Engineer: The target is a secretion system C-terminal sorting domain-containing protein from Ignavibacteriota, possibly just one domain of it. The site is a face of strands and loops where greasy and aromatic side chains lie beside charged ones. How does a nanobody cover the first kind without leaving the second short of partners?

Target sequence: MEQNYPNPFNPTTKIRFSVPSQLRGSSLSSNVTLKVFDIYGNEIATLVDGELNSGEHSVVFDATGLPIGEYFYRLSSPTFSQTKSMGIIK

Starting nanobody: QVQLQESGGGLVQPGGSLRLSCAASGRLPSDARMSWFRQAPGKEREFVATAADSGIRTFYADSVQGRFTVSRDNAKNTVYLQMNSLKPEDTAVYYCAILQIDEDGEIRVYWGQGTQVTVSS

The predicted pose of the binder on its target:
Amino acid sequence: MEQNYPNPFNPTTKIRFSVPSQLRGSSLSSNVTLKVFDIYGNEIATLVDGELNSGEHSVVFDATGLPIGEYFYRLSSPTFSQTKSMGIIK
Amino acid sequence: QVQLQESGGGLVQPGGSLRLSCAASGRLPSDARMSWFRQAPGKEREFVATAADSGIRTFYADSVQGRFTVSRDNAKNTVYLQMNSLKPEDTAVYYCAILQIDEDGEIRVYWGQGTQVTVSS
Repeated sequence: MEQNYPNPFNPTTKIRFSVPSQLRGSSLSSNVTLKVFDIYGNEIATLVDGELNSGEHSVVFDATGLPIGEYFYRLSSPTFSQTKSMGIIK
Repeated sequence: QVQLQESGGGLVQPGGSLRLSCAASGRLPSDARMSWFRQAPGKEREFVATAADSGIRTFYADSVQGRFTVSRDNAKNTVYLQMNSLKPEDTAVYYCAILQIDEDGEIRVYWGQGTQVTVSS
């Protein structure tokens, strides 16, 4: 998963990520979540929640209405998880 | 375990300046974020400024943009907040924070004890 761009951002940013091919199977897709959290660990948004093909993906996050500050985004599947930070400005 | 010590708070007149310091002791990951927050009486703690460790990336709350400057000395594990053109609405306890993602992917925030800034005529 890549660092979001722009960072910091107002009000939209793009998050690019890869879904790896399954090692043990012929499946070309995986269940993936991409969620946004505040500094207290509260879930603020879900940007992706579903089955995605292996390969490159991107999503746009619109933070309109959220306070300025530090946030985190986490990409998760049954086989991997990665968390990065991002800054929301006005 | 990270320990944070803020200093540099005080009483200042409107239009004045202060420089806050926050020294971190202990081990810091190279990707840790050093940030400033503040809390005025009867209000929630709010974001002020951040300095990203792995890059020359800084950003500010809208209310302080152009008046405050965050910087860090990585050799001393110290973050600074230069506050210029202070206003009464800047009166608050200012907190240093270290934000990191641990080895398990969990979000960790370490808070300092705070330093009082009072802007009054």

Analyst: Every structure and outcome here is a computed prediction, untested by experiment. Numbering is sequential along each chain, not an antibody scheme. At the start, the binder's CDR3 covers target F72, its framework lies against target I39 and I68, and its CDR2 reaches target P8 and E70.

Engineer: The mutations are all in the binder. What does I107V in CDR3 do?

Analyst: It is predicted to destabilize the complex. I107 rests against target F37 and F72, whereas the valine variant has no reliable docking position. Valine is one carbon shorter, so reach toward those rings may matter.

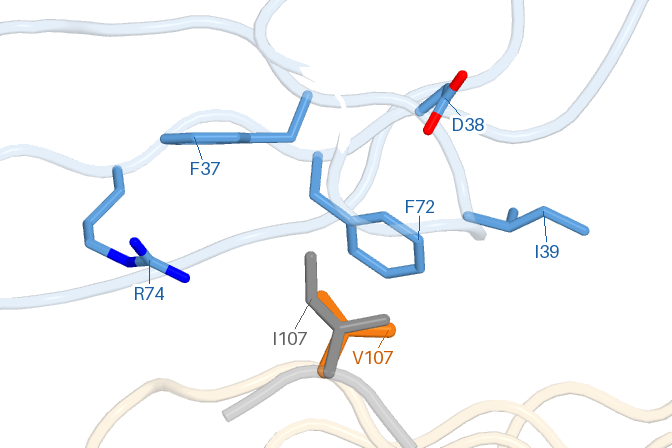
I107V near target F37, I39 and F72, with the old side chain gray, the new one orange and target residues blue. Each close-up shows one of several predicted models, with close polar atoms joined by dashes; only those that persist from model to model count as bonds in the text.

Engineer: How about R33M in CDR1 with F59H in CDR2?

Analyst: The pair is computed to be unfavorable. In the parent sequence, R33 hydrogen-bonds to target S85, and F59 lies against target P8, E70, G87 and I89. The variant cannot be placed with confidence. Histidine may be too polar for that patch, but either mutation could be responsible.

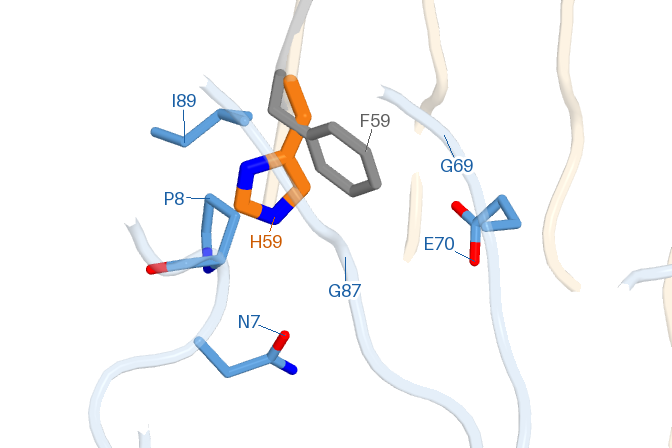
F59H, laid onto the earlier pose, near target P8, E70, G87 and I89.

Engineer: And R33I with I56R in CDR2?

Analyst: The modelled interface improves, and this becomes the parent sequence. Position 33 trades its hydrogen bond to target S85 for packing against target E70, while position 56 has no lasting contact before or after. Binder F59 picks up target I68 and binder I107 picks up target I39, although binder T50 loses its hydrogen bond to E70 and binder L99 leaves target F72. A compact side chain at 33 may let the surfaces settle together, but its effect is not isolated.

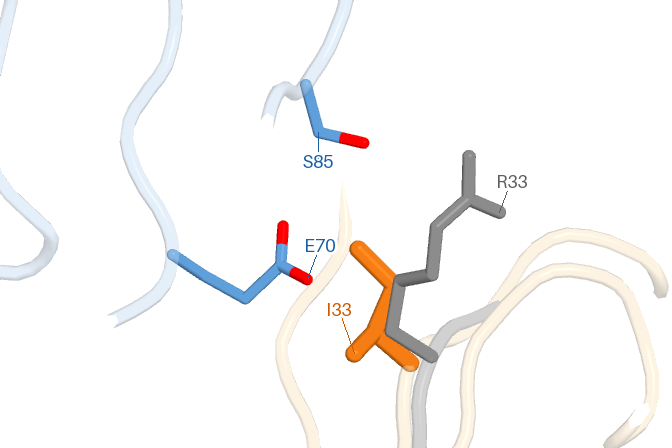
R33I beside target E70 and S85.

Engineer: What happens with A32V in CDR1 and L99T in CDR3?

Analyst: Together they are predicted to stabilize the complex, and both carry forward. L99 lies against target I39 and E70; T99 instead hydrogen-bonds to the I39 backbone and touches target F72. Threonine offers a hydroxyl and a methyl, which plausibly suits this mixed surface. Binder I33 gains I39 and F72, binder F37 shifts from I39 to target Y40, and binder F47 leaves target I68 and G69. Position 32 makes no steady contact either way, yet may contribute indirectly.

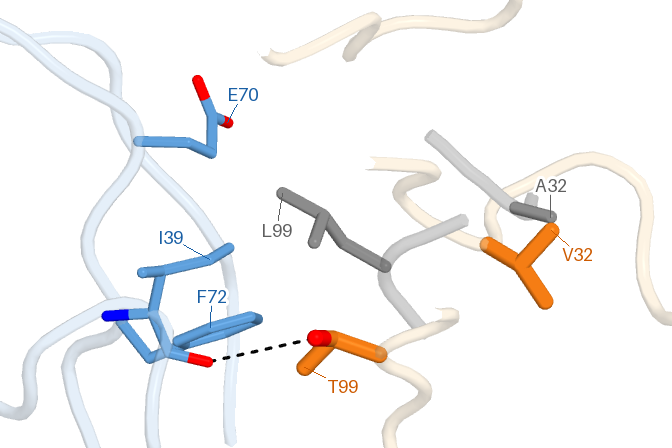
L99T and A32V, with target I39, E70 and F72.

Engineer: What about S30H and D31S in CDR1?

Analyst: The modelled interface is essentially unchanged, so the parent sequence stays. Neither position engages the target consistently, with old or new side chains.

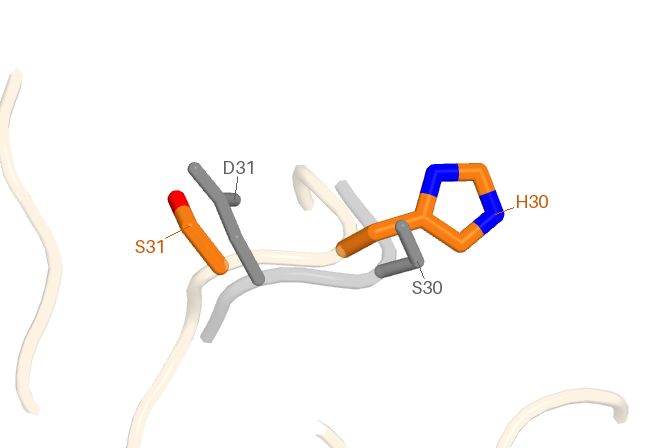
S30H and D31S, with no target residue close enough to draw.

Engineer: How does I33F fare with R57Q in CDR2?

Analyst: It is predicted to destabilize the complex severely. I33 fits against target I39, E70 and F72, while R57 lies on target P8 and G87 and forms a salt bridge with E70. No dependable arrangement emerges for the variant. The ring may crowd that space, and glutamine cannot supply the charge.

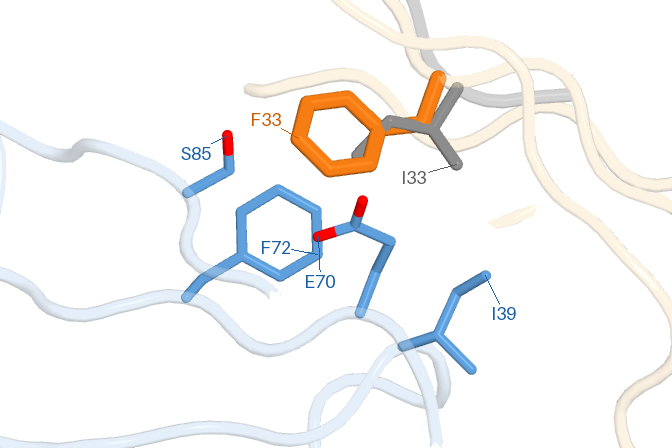
I33F among target I39, E70, F72 and S85.

Engineer: And T58S alone, in CDR2?

Analyst: That is computed to be favorable and joins the parent sequence. Neither side chain holds a contact with the target, but the pose shifts. Binder F47 regains target I68 and G69, and binder F37 returns from target Y40 to I39. Binder I33 leaves I39, and binder A52 leaves target E70. Removing a methyl may relax the binder locally; the contacts give no direct explanation.

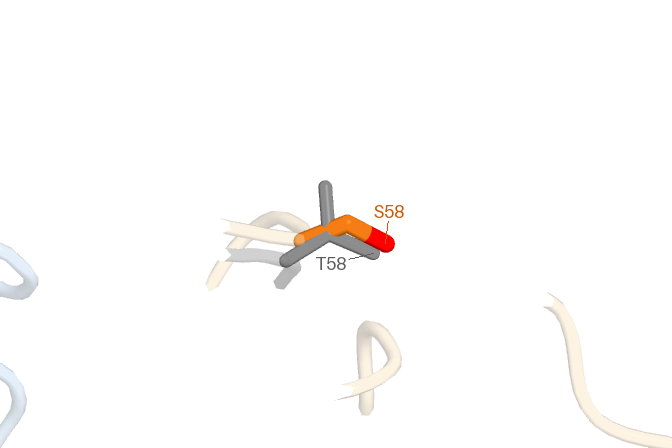
T58S, with the old binder laid onto the new pose and no target residue near enough to draw.

Engineer: What of L28F in CDR1 with Q100E in CDR3?

Analyst: They are computed to be about neutral and are not kept. Neither position has a steady target partner before or after, so the added ring and charge seem to go unused.

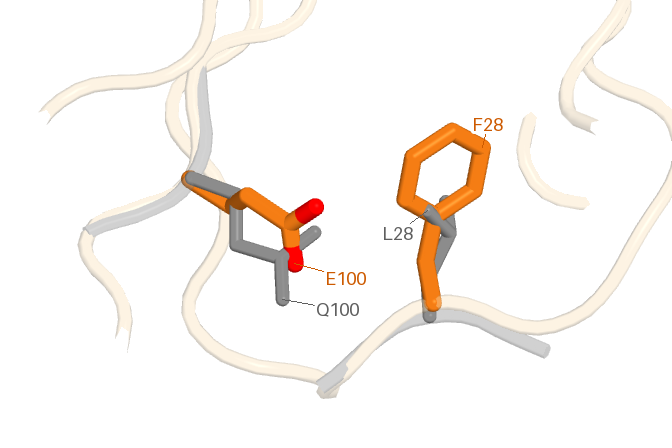
L28F and Q100E, with no target residue within drawing range.

Engineer: What do I101L and I107R do in CDR3?

Analyst: The modelled interface deteriorates sharply. Both isoleucines cover target F72 and T83, with I101 also reaching target K84, and the variant finds no convincing pose. Arginine brings charge to a largely nonpolar contact and leucine moves the branch point; either could spoil the fit.

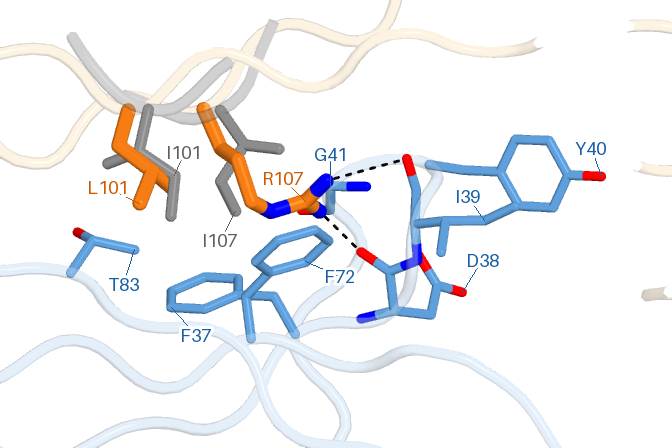
I107R and I101L near target F37, I39, F72 and T83.

Engineer: And D31S by itself?

Analyst: It is predicted to make no real difference, and the parent sequence stands. Neither aspartate nor serine engages the target steadily, so this charge appears dispensable.

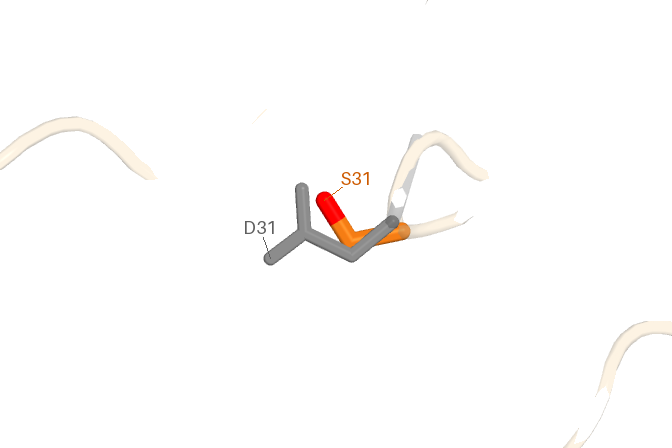
D31S, with no target residue close enough to show.

Engineer: How about G105N with I107M, both in CDR3?

Analyst: This variant is computed to be strongly unfavorable. N105 keeps glycine's backbone hydrogen bonds to target R74 and T83, adds one to the target S81 backbone, and touches S81 and Q82. M107 keeps target F72 but exchanges T83 for target I39. Meanwhile binder I33 loses F72 and binder I101 loses target K84. The extra hydrogen bond apparently cannot make up for disturbed packing.

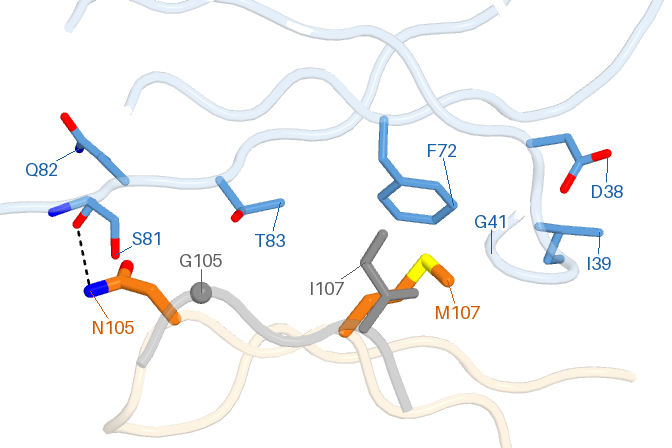
G105N and I107M near target I39, F72, S81, Q82 and T83.

Engineer: What does D53N do in CDR2?

Analyst: The modelled interface holds about level, so it is not adopted. Position 53 has no persistent contact in either form. Binder R56 gains target P8 and binder F59 gains target I68, without evident benefit.

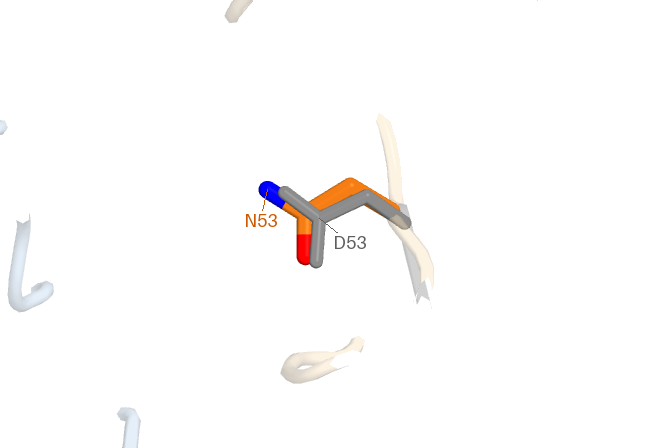
D53N, with no target residue near enough to draw.

Engineer: And G55L with R57N in the same loop?

Analyst: They are predicted to destabilize the complex. G55 only grazes target N7, whereas L55 forms a backbone hydrogen bond to it. However, arginine's packing on target P8 fades to a brush with asparagine, and binder I107 loses target T83. The shorter side chain at 57, or lost glycine flexibility, may outweigh the new bond.

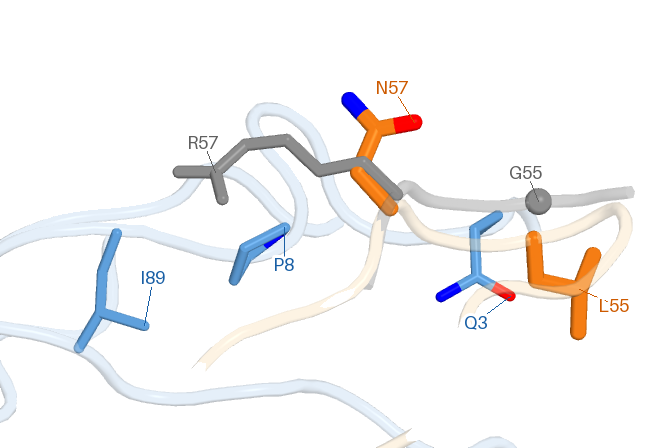
G55L and R57N near target Q3, P8 and I89.

Engineer: What about T50S with R57Q, also in CDR2?

Analyst: The modelled interface deteriorates markedly. In the parent sequence T50 both hydrogen-bonds to and rests against target E70, which serine hardly reaches. Q57 merely skims target P8, E70 and I89, where arginine sits firmly on P8. Binder F47 loses target I68 and G69, and binder R56 loses target N7, while binder F37 and V109 gain target Y40 and binder I107 gains target F37. The binder seems to slip as CDR2 loosens.

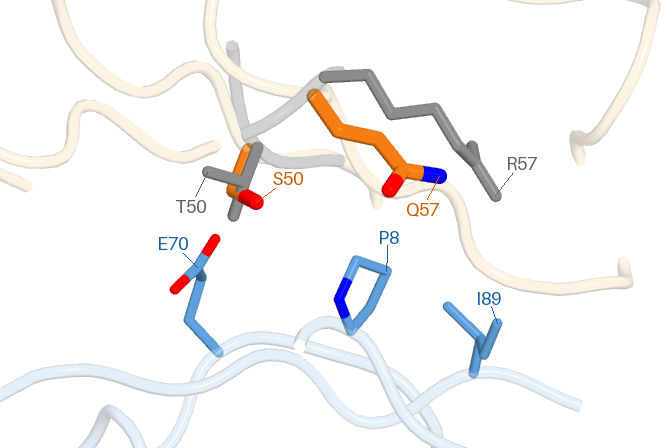
R57Q and T50S near target P8, E70 and I89, with the old binder laid onto the new pose.

Engineer: How do D104N and I107S fare in CDR3?

Analyst: They are computed to be highly unfavorable. D104 only brushes target S81, while I107 covers target F72 and T83, and the variant's placement becomes uncertain. Small, polar serine is the likelier cause, given the valine result, though it is not isolated.

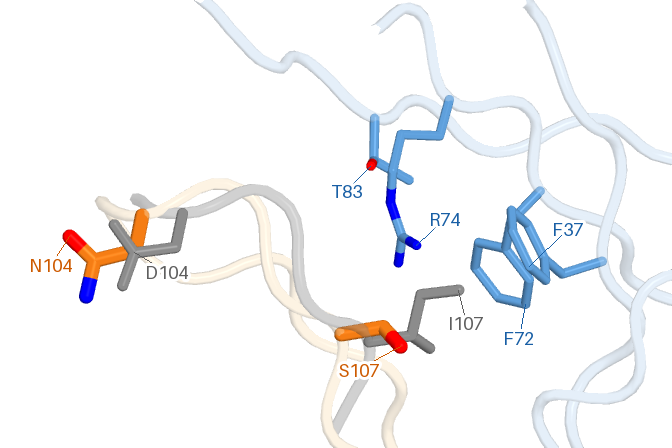
I107S and D104N, laid onto the earlier pose, with target F37, F72, R74 and T83.

Engineer: And F59Y with I107P?

Analyst: That variant is predicted to destabilize the complex greatly. Y59 keeps phenylalanine's contacts with target P8, G69, G87 and I89 and adds hydrogen bonds to target E70 and the G69 backbone. Binder G55 also bonds to target N7. But P107 retains only target F72, losing T83, while binder I33 loses F72 and binder D62 loses target I68. Proline may distort CDR3, so tyrosine's own effect remains unknown.

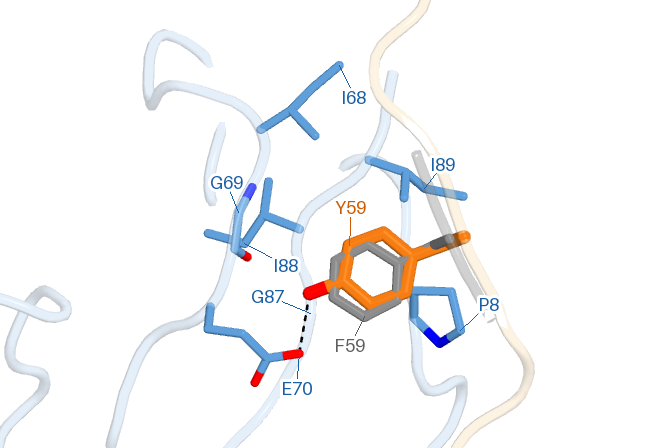
F59Y near target P8, G69, E70, G87 and I89.

Engineer: Which design comes out best overall?

Analyst: The one carrying A32V, R33I, I56R, T58S and L99T. Its complex is predicted to be far more favorable than the starting one, with moderate confidence in the interface.

Final nanobody: QVQLQESGGGLVQPGGSLRLSCAASGRLPSDVIMSWFRQAPGKEREFVATAADSGRRSFYADSVQGRFTVSRDNAKNTVYLQMNSLKPEDTAVYYCAITQIDEDGEIRVYWGQGTQVTVSS

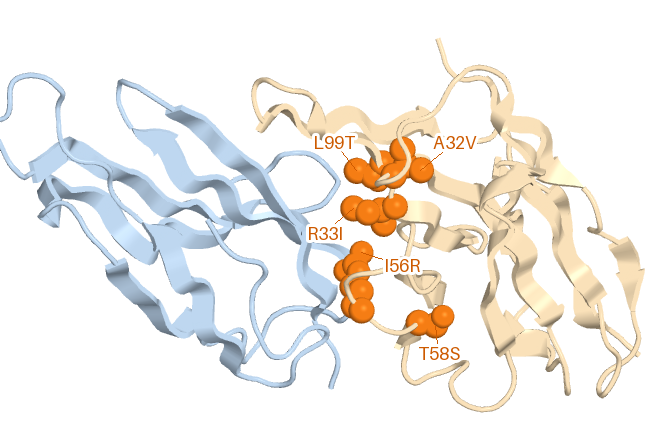
The whole final complex, with the target pale blue, the binder pale orange and side chains that differ from the start as orange spheres.

Engineer: So what does this target want from a binder?

Analyst: The predictions favor compact, branched side chains around target F72: binder I33, T99, I101 and I107, with the G105 backbone bonding to target R74 and T83. Near target E70 and P8, they favor T50 as a hydrogen-bond partner, arginine at 56 for a salt bridge, arginine at 57 and an aromatic ring at 59. Binder F37, V109, W111 and F47 provide nonpolar cover for target I39, Y40 and I68. Serine is preferred to threonine at 58, while 28, 30, 31, 53 and 100 appear tolerant.

Above all, they argue against replacing I107: every variant doing so fares worse, although only valine appears alone. Paired mutations also caution against replacing R57, putting a ring at 33, or gaining hydrogen bonds at the expense of packing around target F72.